Notes on an antibody Fv against a carrier domain

The target was a carrier domain-containing protein, a small helical domain; the sequence shown may be only one domain of a longer protein. The binder was an antibody Fv, with a heavy chain (HC) and a light chain (LC). Residues were numbered sequentially along each chain as shown, not by an antibody scheme.

Target sequence: MKDKILGTVSEILGLDINENSIMEDIDKWDSLKTLQIIMALDEKNISIPLEKIAKVKSVKDLIIFAEEGE

Starting design, HC then LC: VH: QVQLVQSGAEVKKPGASVKVSCKASGYNFTSALINWVRQAPGQGLEWMGWIYPGSGRTNYAQKVQGRVTMTADTSTSTAYMDLRSLRSDDTAVYYCARQNFVFDEFYSDDLGVWGQGTTVTVSS VL: DIVMTQTPLSLSVTPGQPASISCKSSQSLEDLGLLTSVYWYLQKPGQPPQLLIYEISNRASGVPDRFSGSGSGTDFTLKISRVEAEDVGIYYCMQGGILQSTFGQGTKVEIK

Predicted complex (target, then binder):
């Protein structure tokens, strides 16, 4: 799961990232990019509720929310 | 040409269910959202939700959450809206509408292509 | 849910005169960023709605340049610089995109 999330985020942003990467430090990472990440994760059978979009501030948040949804 | 063609009119009794179909053509069915919007007689438009046929993900309006199921059959390029436990105030014209999904370079004209509408009448 | 309030609910306009329709959201749409925006639709009698304006100010394909949209925060406006007979119908604003979408109540435009 973690490796799929990291790969998806890196692909959508076009950047090398790690589990400690945060949205505030990455200019390309806006709420539209977060949506694109969540929808791309769906195709990999990783489901994150859309209401979480505004709460995502980091790669760690994506991992936590994905684990909560199972 | 992008087209959405909906199923025919339905008459239902309270407590029944209705399933409206929306057949898409002229674009990649899995690359855009299908929204459902209804309009009661003499009333305004009410958004009901959308489905993303690419993954099957749905997002429902809170007022119909629990009574609606939206599905898509990619082999027939057809979206469906199933509304259960019908009441008389569910009497409306039901529309499907395509929303281009903004992935990568795709341009979005939100709800730019609409089906012709399906009249659902719920009466005792 | 975000409530969209349209004013006026009805307009009677002499052909060739301007018209303006206001749409106010119950909360600022800027807080939602790129996930929501404002759209304008025209529903002519007996027809499905048709998109006029997307993302606040962009005219949809084939929409005449007499239609313009503007606004920010909670206040959004559709303007018709010169109303024509073909512009008759009910105009709706909508906030939406990916999350919850909501329509205004509609504004009926008639020719006087």
């Amino acid at each position: 799961m973690k490796d799929k999330i990291l790969g998806t985020v890196s692909e959508i942003l076009g950047l090398d990232i790690n589990e400690n990467s945060i949205m505030e430090d990455i200019d390309k990472w806006d709420s539209l990019k977060t949506l694109q990440i969540i929808m791309a994760l769906d195709e990999k059978n990783i489901s994150i509720p859309l209401e979480k979009i505004a709460k995502v501030k980091s790669v760690k948040d994506l991992i936590i929310f994905a684990e909560e949804g199972e | 040409q992008v087209q959405l063609v909906q199923s025919g009119a339905e008459v239902k009794k309270p407590g029944a269910s209705v399933k409206v179909s929306c057949k898409a053509s002229g674009y990649n069915f899995t690359s855009a959202l299908i929204n459902w919007v209804r309009q009661a007689p003499g009333q305004g438009l009410e958004w009901m939700g959308w489905i993303y046929p690419g993954s099957g993900r749905t997002n429902y309006a809170q007022k119909v959450q629990g009574r609606v199921t939206m599905t898509a059959d990619t082999s027939t390029s057809t979206a469906y809206m199933d509304l259960r436990s019908l009441r008389s105030d569910d009497t409306a014209v039901y529309y499907c509408a395509r929303q281009n999904f903004v992935f990568d370079e795709f341009y979005s004209d939100d709800l730019g292509v609409w089906g012709q509408g399906t009249t659902v009448t719920v009466s005792s | 849910d975000i409530v969209m309030t349209q004013t006026p609910l009805s307009l009677s306009v002499t052909p060739g005169q301007p018209a303006s329709i206001s749409c106010k959201s119950s909360q600022s749409l800027e807080d939602l960023g790129l996930l929501t925006s404002v759209y304008w639709y025209l529903q002519k009698p007996g027809q499905p709605p048709q998109l006029l304006i997307y993302e606040i100010s962009n005219r949809a394909s084939g929409v005449p340049d007499r239609f313009s949209g503007s606004g920010s925060g909670t206040d959004f406006t559709l303007k018709i610089s010169r109303v024509e007979a073909e512009d008759v119908g009910i105009y709706y604003c909508m906030q939406g995109g990916i999350l919850q979408s909501t329509f205004g109540q509609g504004t009926k435009v008639e020719i006087k």

In the starting model, the HC supplied most of the contact. Trp50, Tyr52, Ser55, Arg57 and Asn59, all in CDR-H2, lay over the target's Met39, Asp42, Glu43 and Leu50. Arg57 was the busiest: it formed a salt bridge with target Asp42, and its side chain hydrogen-bonded to the backbone of target Ile48. From CDR-H3, Phe101 covered the target's Leu35 and Met39, and Phe103 lay against Gln36. The LC added three greasy side chains: Leu35 on the target's Ile53, Ile98 on its Leu35, and Leu99 on its Leu50. The site was thus an oily helical surface edged with acids.

Structures and verdicts alike were computed; they reflect predicted interface quality, and no experiment stands behind them. Each variant below was compared with the parent, meaning the best design so far.

Variant 1. The change was arginine in place of HC Asn59, a CDR-H2 residue that rested on target Leu50. The variant was predicted to bind better and became the new parent. Arg59 formed a salt bridge with target Glu51, and LC Leu35 and Leu99 gained contacts with the target's Leu32 and Glu51. The likely reason is charge: a neutral side chain gave way to a positive one beside an acid.

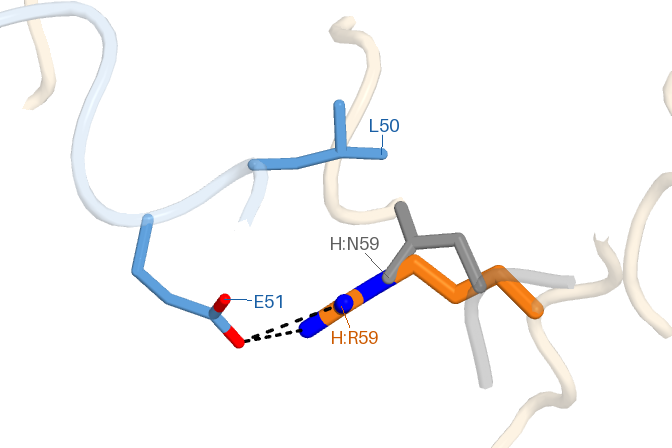
HC Asn59 (gray) and the arginine replacing it (orange), with target Leu50 and Glu51 in blue. Here and below, any dashes link polar atoms that lie close in one sampled model; some don't hold up in repeat predictions, and the text doesn't count them.

Variant 2. Two changes came together: asparagine in place of HC Arg59, undoing the salt bridge with Glu51, and tyrosine in place of HC Phe101. In CDR-H3, Phe101 covered the target's Leu35 and Met39, and its backbone hydrogen-bonded to Gln36. The variant was less likely to bind, by the model, so the parent stayed. Neither new residue kept a steady contact. Losing the charge pair probably hurt; whether the added hydroxyl at 101 also did cannot be separated.

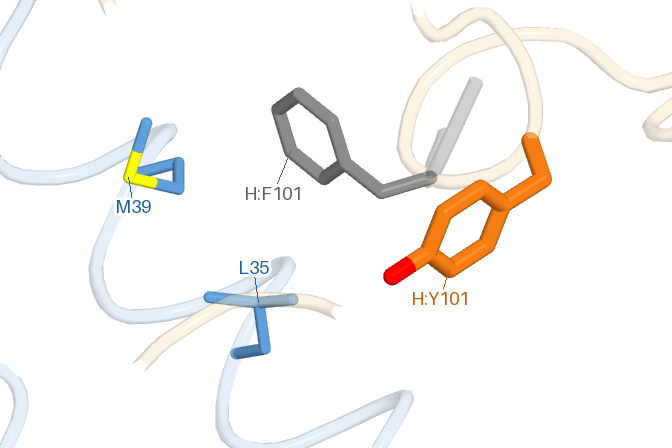
Tyrosine in place of HC Phe101, with target Leu35 and Met39.

Variant 3. Leucine in place of HC Tyr52 was the only change. This CDR-H2 tyrosine lay on the target's Met39 and Glu43 and hydrogen-bonded to Glu43. The variant was predicted to be strongly deleterious, and the parent was kept. The model could not place Leu52 reliably, so its contacts say little. Leucine is oily enough for Met39 but has no polar group to offer Glu43, which may be the cost.

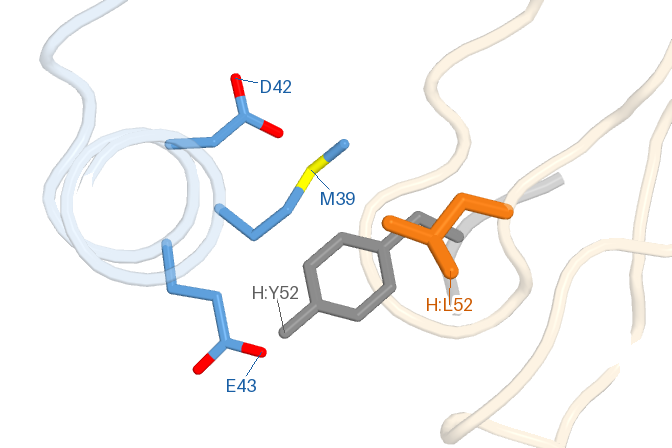
Leucine in place of HC Tyr52, with target Met39, Asp42 and Glu43.

Variant 4. Serine replaced HC Thr30 in CDR-H1, which only grazed target Glu43, and leucine replaced HC Phe103 in CDR-H3, which was lightly in touch with target Gln36. The pair was predicted to be neutral, and the parent was unchanged. Ser30 made no steady contact, while Leu103 settled against Gln36. Both old contacts were slight, so there was perhaps little to lose.

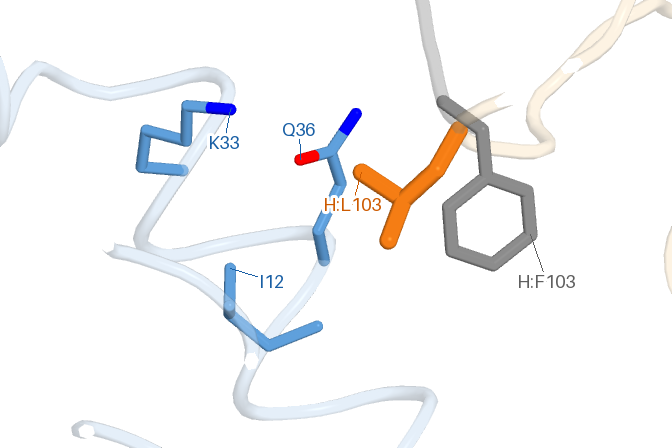
Leucine in place of HC Phe103, with target Ile12, Lys33 and Gln36.

Variant 5. Tryptophan in place of HC Tyr52 was paired with isoleucine in place of LC Leu35. Tyr52 still served Met39 and Glu43, while LC Leu35, in CDR-L1, sat against the target's Ser31, Leu32 and Leu35. The variant was predicted to bind far more weakly, and the parent stood. Neither new side chain could be placed with confidence, so the contacts do not explain the result or divide the blame. An aromatic ring at 52 was evidently not enough to rescue the pair.

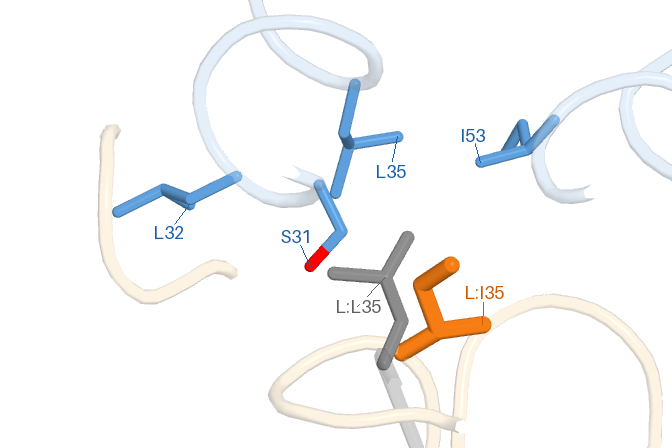
Isoleucine in place of LC Leu35, with target Ser31, Leu32, Leu35 and Ile53.

Variant 6. Lysine took the place of HC Arg59, and phenylalanine that of LC Leu34, a CDR-L1 residue touching target Ser31. The variant was expected to be a weaker binder, and the parent was retained. Lys59 kept the salt bridge with Glu51, and Phe34 reached the target's Ser31, Leu32, Leu35 and Ile53. Yet LC Leu35 lost Leu32 and Leu35, and HC Trp50 lost Met39. The bulky ring may have displaced its neighbors, though the lysine cannot be cleared.

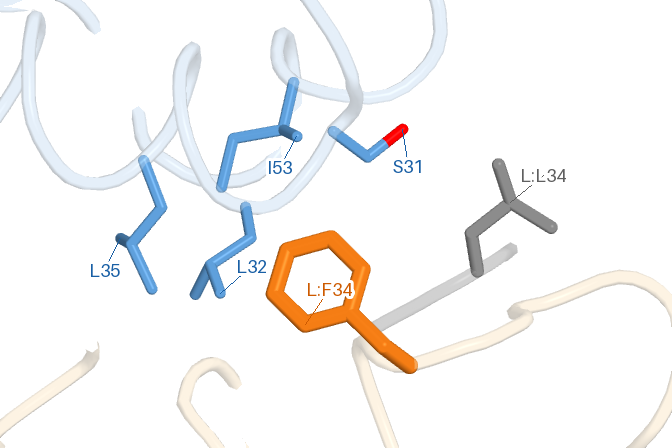
Phenylalanine in place of LC Leu34, with target Ser31, Leu32, Leu35 and Ile53.

Variant 7. Leucine in place of HC Arg59 came with threonine in place of HC Phe103, which still had only a light touch on Gln36. The variant was predicted to bind worse, leaving the parent as it was. Leu59 found no steady partner, although Thr103 did rest on Gln36. Several LC contacts also went, including that of Leu99 with Glu51. An uncharged side chain cannot pair with Glu51, which is the likeliest part of the cost.

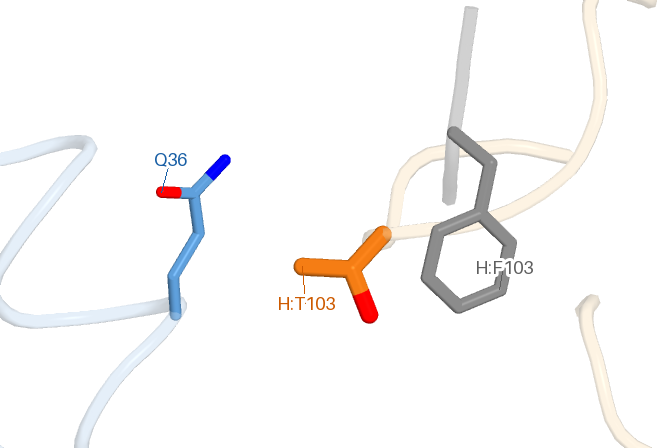
Threonine in place of HC Phe103, with target Gln36 and the old binder laid onto the new pose.

Variant 8. Two neighbors in CDR-H1 changed: phenylalanine in place of HC Leu33, which only brushed target Met39, and methionine in place of HC Ile34, which had no steady contact. The variant was more likely to bind, by the model, and both changes were carried forward. Phe33 now covered the target's Leu35 and Met39, and HC Phe103 gained Leu35 and a firmer hold on Gln36. A larger aromatic surface over oily residues is a plausible reason; Met34 still touched nothing.

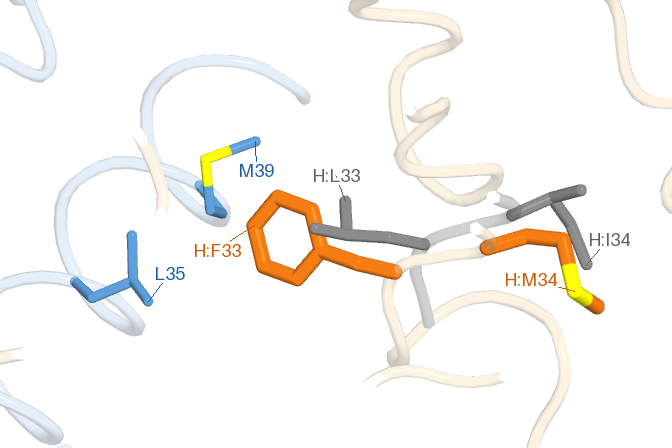
Phenylalanine in place of HC Leu33 and methionine in place of HC Ile34, with target Leu35 and Met39.

Variant 9. Proline replaced both HC Tyr107, in CDR-H3 and without steady contact, and LC Leu34, which touched target Ser31. The pair was predicted to be beneficial, and both prolines joined the parent. HC Pro107 still made no steady contact, whereas LC Pro34 moved onto target Ile53. Proline stiffens a loop, which may have helped, but the contacts do not show which change mattered.

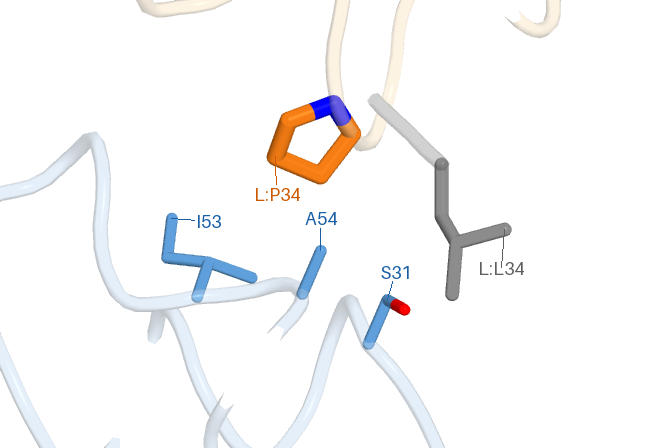
Proline in place of LC Leu34, with target Ser31, Ile53 and Ala54.

Variant 10. Lysine in place of HC Arg57 was joined by threonine in place of LC Leu35. Arg57 held the target's Met39, Asp42 and Leu50 and bonded to the Ile48 backbone; LC Leu35 covered Ser31, Leu32 and Leu35. The variant was expected to be a much weaker binder, and the parent stayed. Lys57 kept the salt bridge with Asp42 but lost its other contacts. Thr35 touched Thr34 and Leu35, and the whole pose shifted. Positive charge alone apparently did not replace arginine's wider reach, though the smaller, more polar threonine may share the blame.

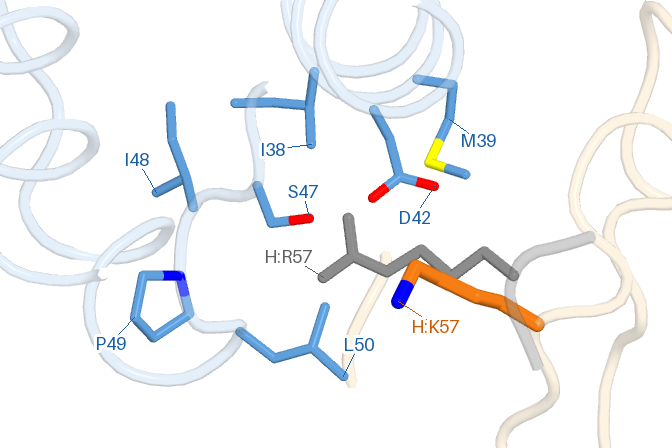
Lysine in place of HC Arg57, with target Ile38, Met39, Asp42, Ser47, Ile48, Pro49 and Leu50.

Variant 11. Tyrosine in place of HC Phe33, which lay on the target's Leu35 and Met39, came with aspartate in place of HC Ser55, which sat against Asp42 and Glu43. The variant was predicted to bind much worse, and the parent held. Neither residue was placed reliably. A negative charge near two acids should be repelled, a likely part of the loss; the effect of Tyr33 remains unresolved.

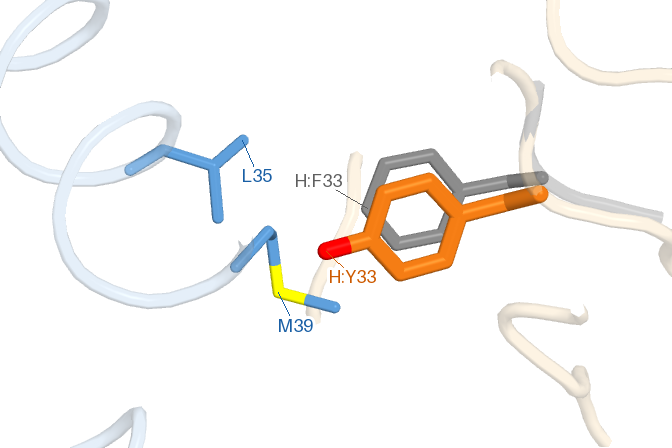
Tyrosine in place of HC Phe33, with target Leu35 and Met39 and the variant laid onto the earlier design's pose.

Variant 12. Lysine again replaced HC Arg57, this time with tryptophan in place of LC Ile98, a CDR-L3 residue on the target's Leu35 and Leu50. The pair was predicted to be severely deleterious, so the parent was kept. Trp98 held both leucines and added Ile53. Lys57 kept Asp42 and Leu50 but lost Met39 and the bond to the Ile48 backbone. Those losses at 57 are a reasonable suspect, though the bulk of Trp98 could also have cost something.

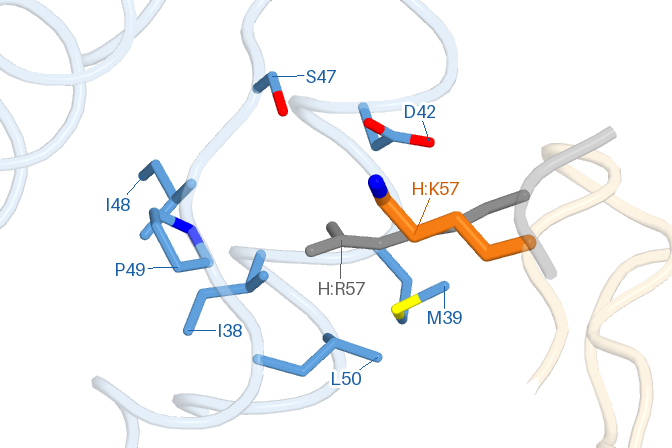
Lysine in place of HC Arg57 beside LC tryptophan 98, with target Ile38, Met39, Asp42, Ser47, Ile48, Pro49 and Leu50.

Variant 13. In CDR-L1, serine replaced LC Gly33, which had no steady contact, and leucine replaced LC Pro34, which rested on target Ile53. The variant was predicted to bind far worse, and the parent remained. Ser33 only grazed Ala54, and Leu34 found no steady contact. Swapping glycine and proline together probably altered the loop's shape, but the two effects cannot be told apart.

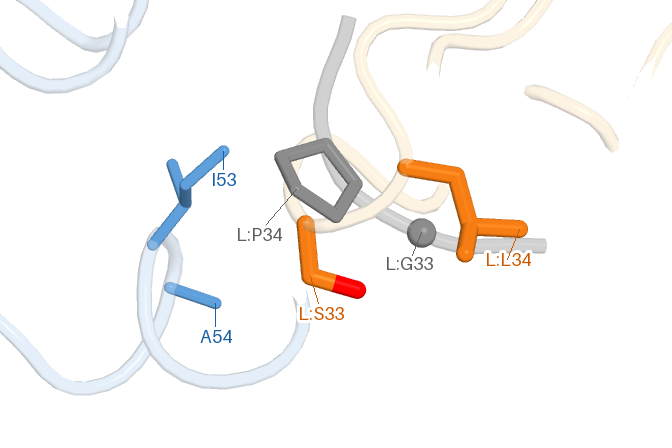
Leucine in place of LC Pro34 and serine in place of LC Gly33, with target Ile53 and Ala54.

Variant 14. Arginine in place of HC Tyr52, then resting on target Met39, was tested alone. It was expected to be a far weaker binder, and the parent was unchanged. Arg52 had no dependable placement. Charge could in principle have suited nearby Glu43, so the loss suggests that tyrosine's aromatic surface mattered too.

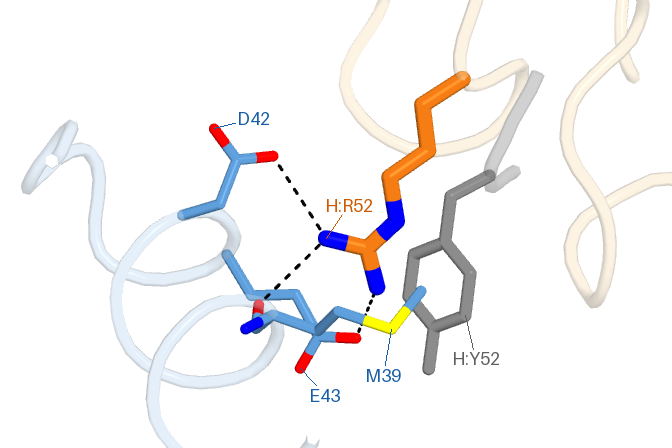
Arginine in place of HC Tyr52, with target Met39, Asp42 and Glu43.

Variant 15. Asparagine in place of HC Tyr52 was combined with valine in place of LC Ile98, which touched the target's Leu35 and Leu50. By the model, the variant was much less likely to bind, and the parent stayed. Neither replacement was confidently placed. Asparagine is polar but small and has no ring, a likely handicap over Met39; valine's share is unknown.

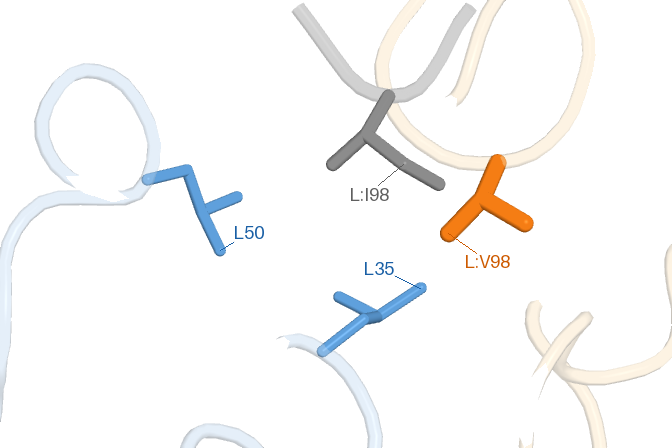
Valine in place of LC Ile98, with target Leu35 and Leu50 and the variant laid onto the earlier design's pose.

Variant 16. Asparagine in place of HC Arg59, the partner of Glu51, came with glutamate in place of HC Asp104, a CDR-H3 residue just within reach of Gln36. The variant was predicted to bind more weakly, and the parent was not replaced. Both new residues lacked steady contacts, and HC Phe101 and Phe103 lost their hold on target Leu35. The missing charge pair is again the likely cause, with glutamate's part uncertain.

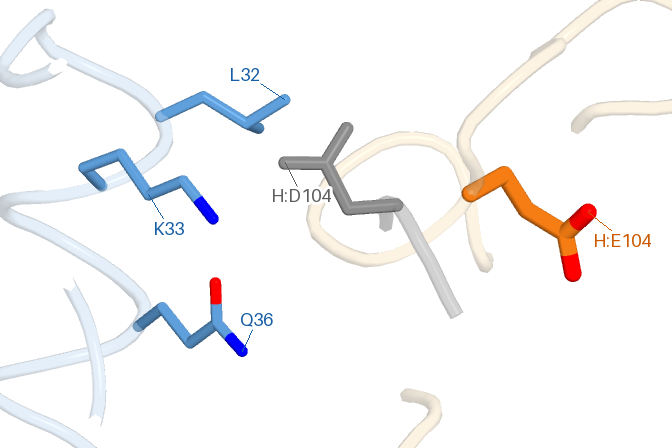
Glutamate in place of HC Asp104, with target Leu32, Lys33 and Gln36.

The best design overall was therefore the parent from Variant 9. It carried HC Phe33, Met34, Arg59 and Pro107 and LC Pro34, and it was predicted to bind far better than the starting design.

Final design, HC then LC: VH: QVQLVQSGAEVKKPGASVKVSCKASGYNFTSAFMNWVRQAPGQGLEWMGWIYPGSGRTRYAQKVQGRVTMTADTSTSTAYMDLRSLRSDDTAVYYCARQNFVFDEFPSDDLGVWGQGTTVTVSS VL: DIVMTQTPLSLSVTPGQPASISCKSSQSLEDLGPLTSVYWYLQKPGQPPQLLIYEISNRASGVPDRFSGSGSGTDFTLKISRVEAEDVGIYYCMQGGILQSTFGQGTKVEIK

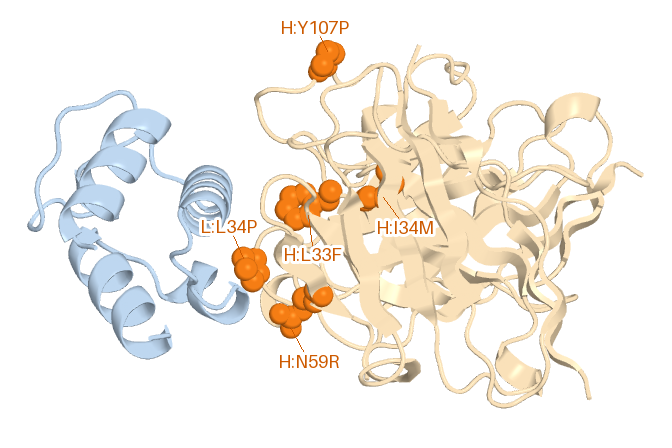
The whole final complex, with the target pale blue, the binder pale orange and the side chains that differ from the start as orange spheres.

What this target wants from a binder

The predictions favor positive charge toward the acids and oily or aromatic surface over the helices. At HC 59, arginine facing Glu51 is the best supported choice, since it was tested alone; uncharged residues there did worse, and lysine kept the salt bridge but came in a weaker pair. At HC 57, arginine seems to be needed for its reach as well as its charge, because lysine kept Asp42 yet appeared in two much weaker pairs. At HC 52, tyrosine is strongly favored: leucine and arginine failed alone, and tryptophan and asparagine failed in pairs.

Over the target's Leu35 and Met39, the model favors phenylalanine at HC 33 and 101, though every test there included a second change. HC 103 looked more tolerant, at least before Phe33 was present. On the LC, proline at 34, leucine at 35 and isoleucine at 98 belong to the best design, but their separate contributions were never isolated. The predictions advise against negative charge at HC 55, near Asp42 and Glu43, and suggest caution with bulk at LC 34: more contacts there did not bring a better predicted binder.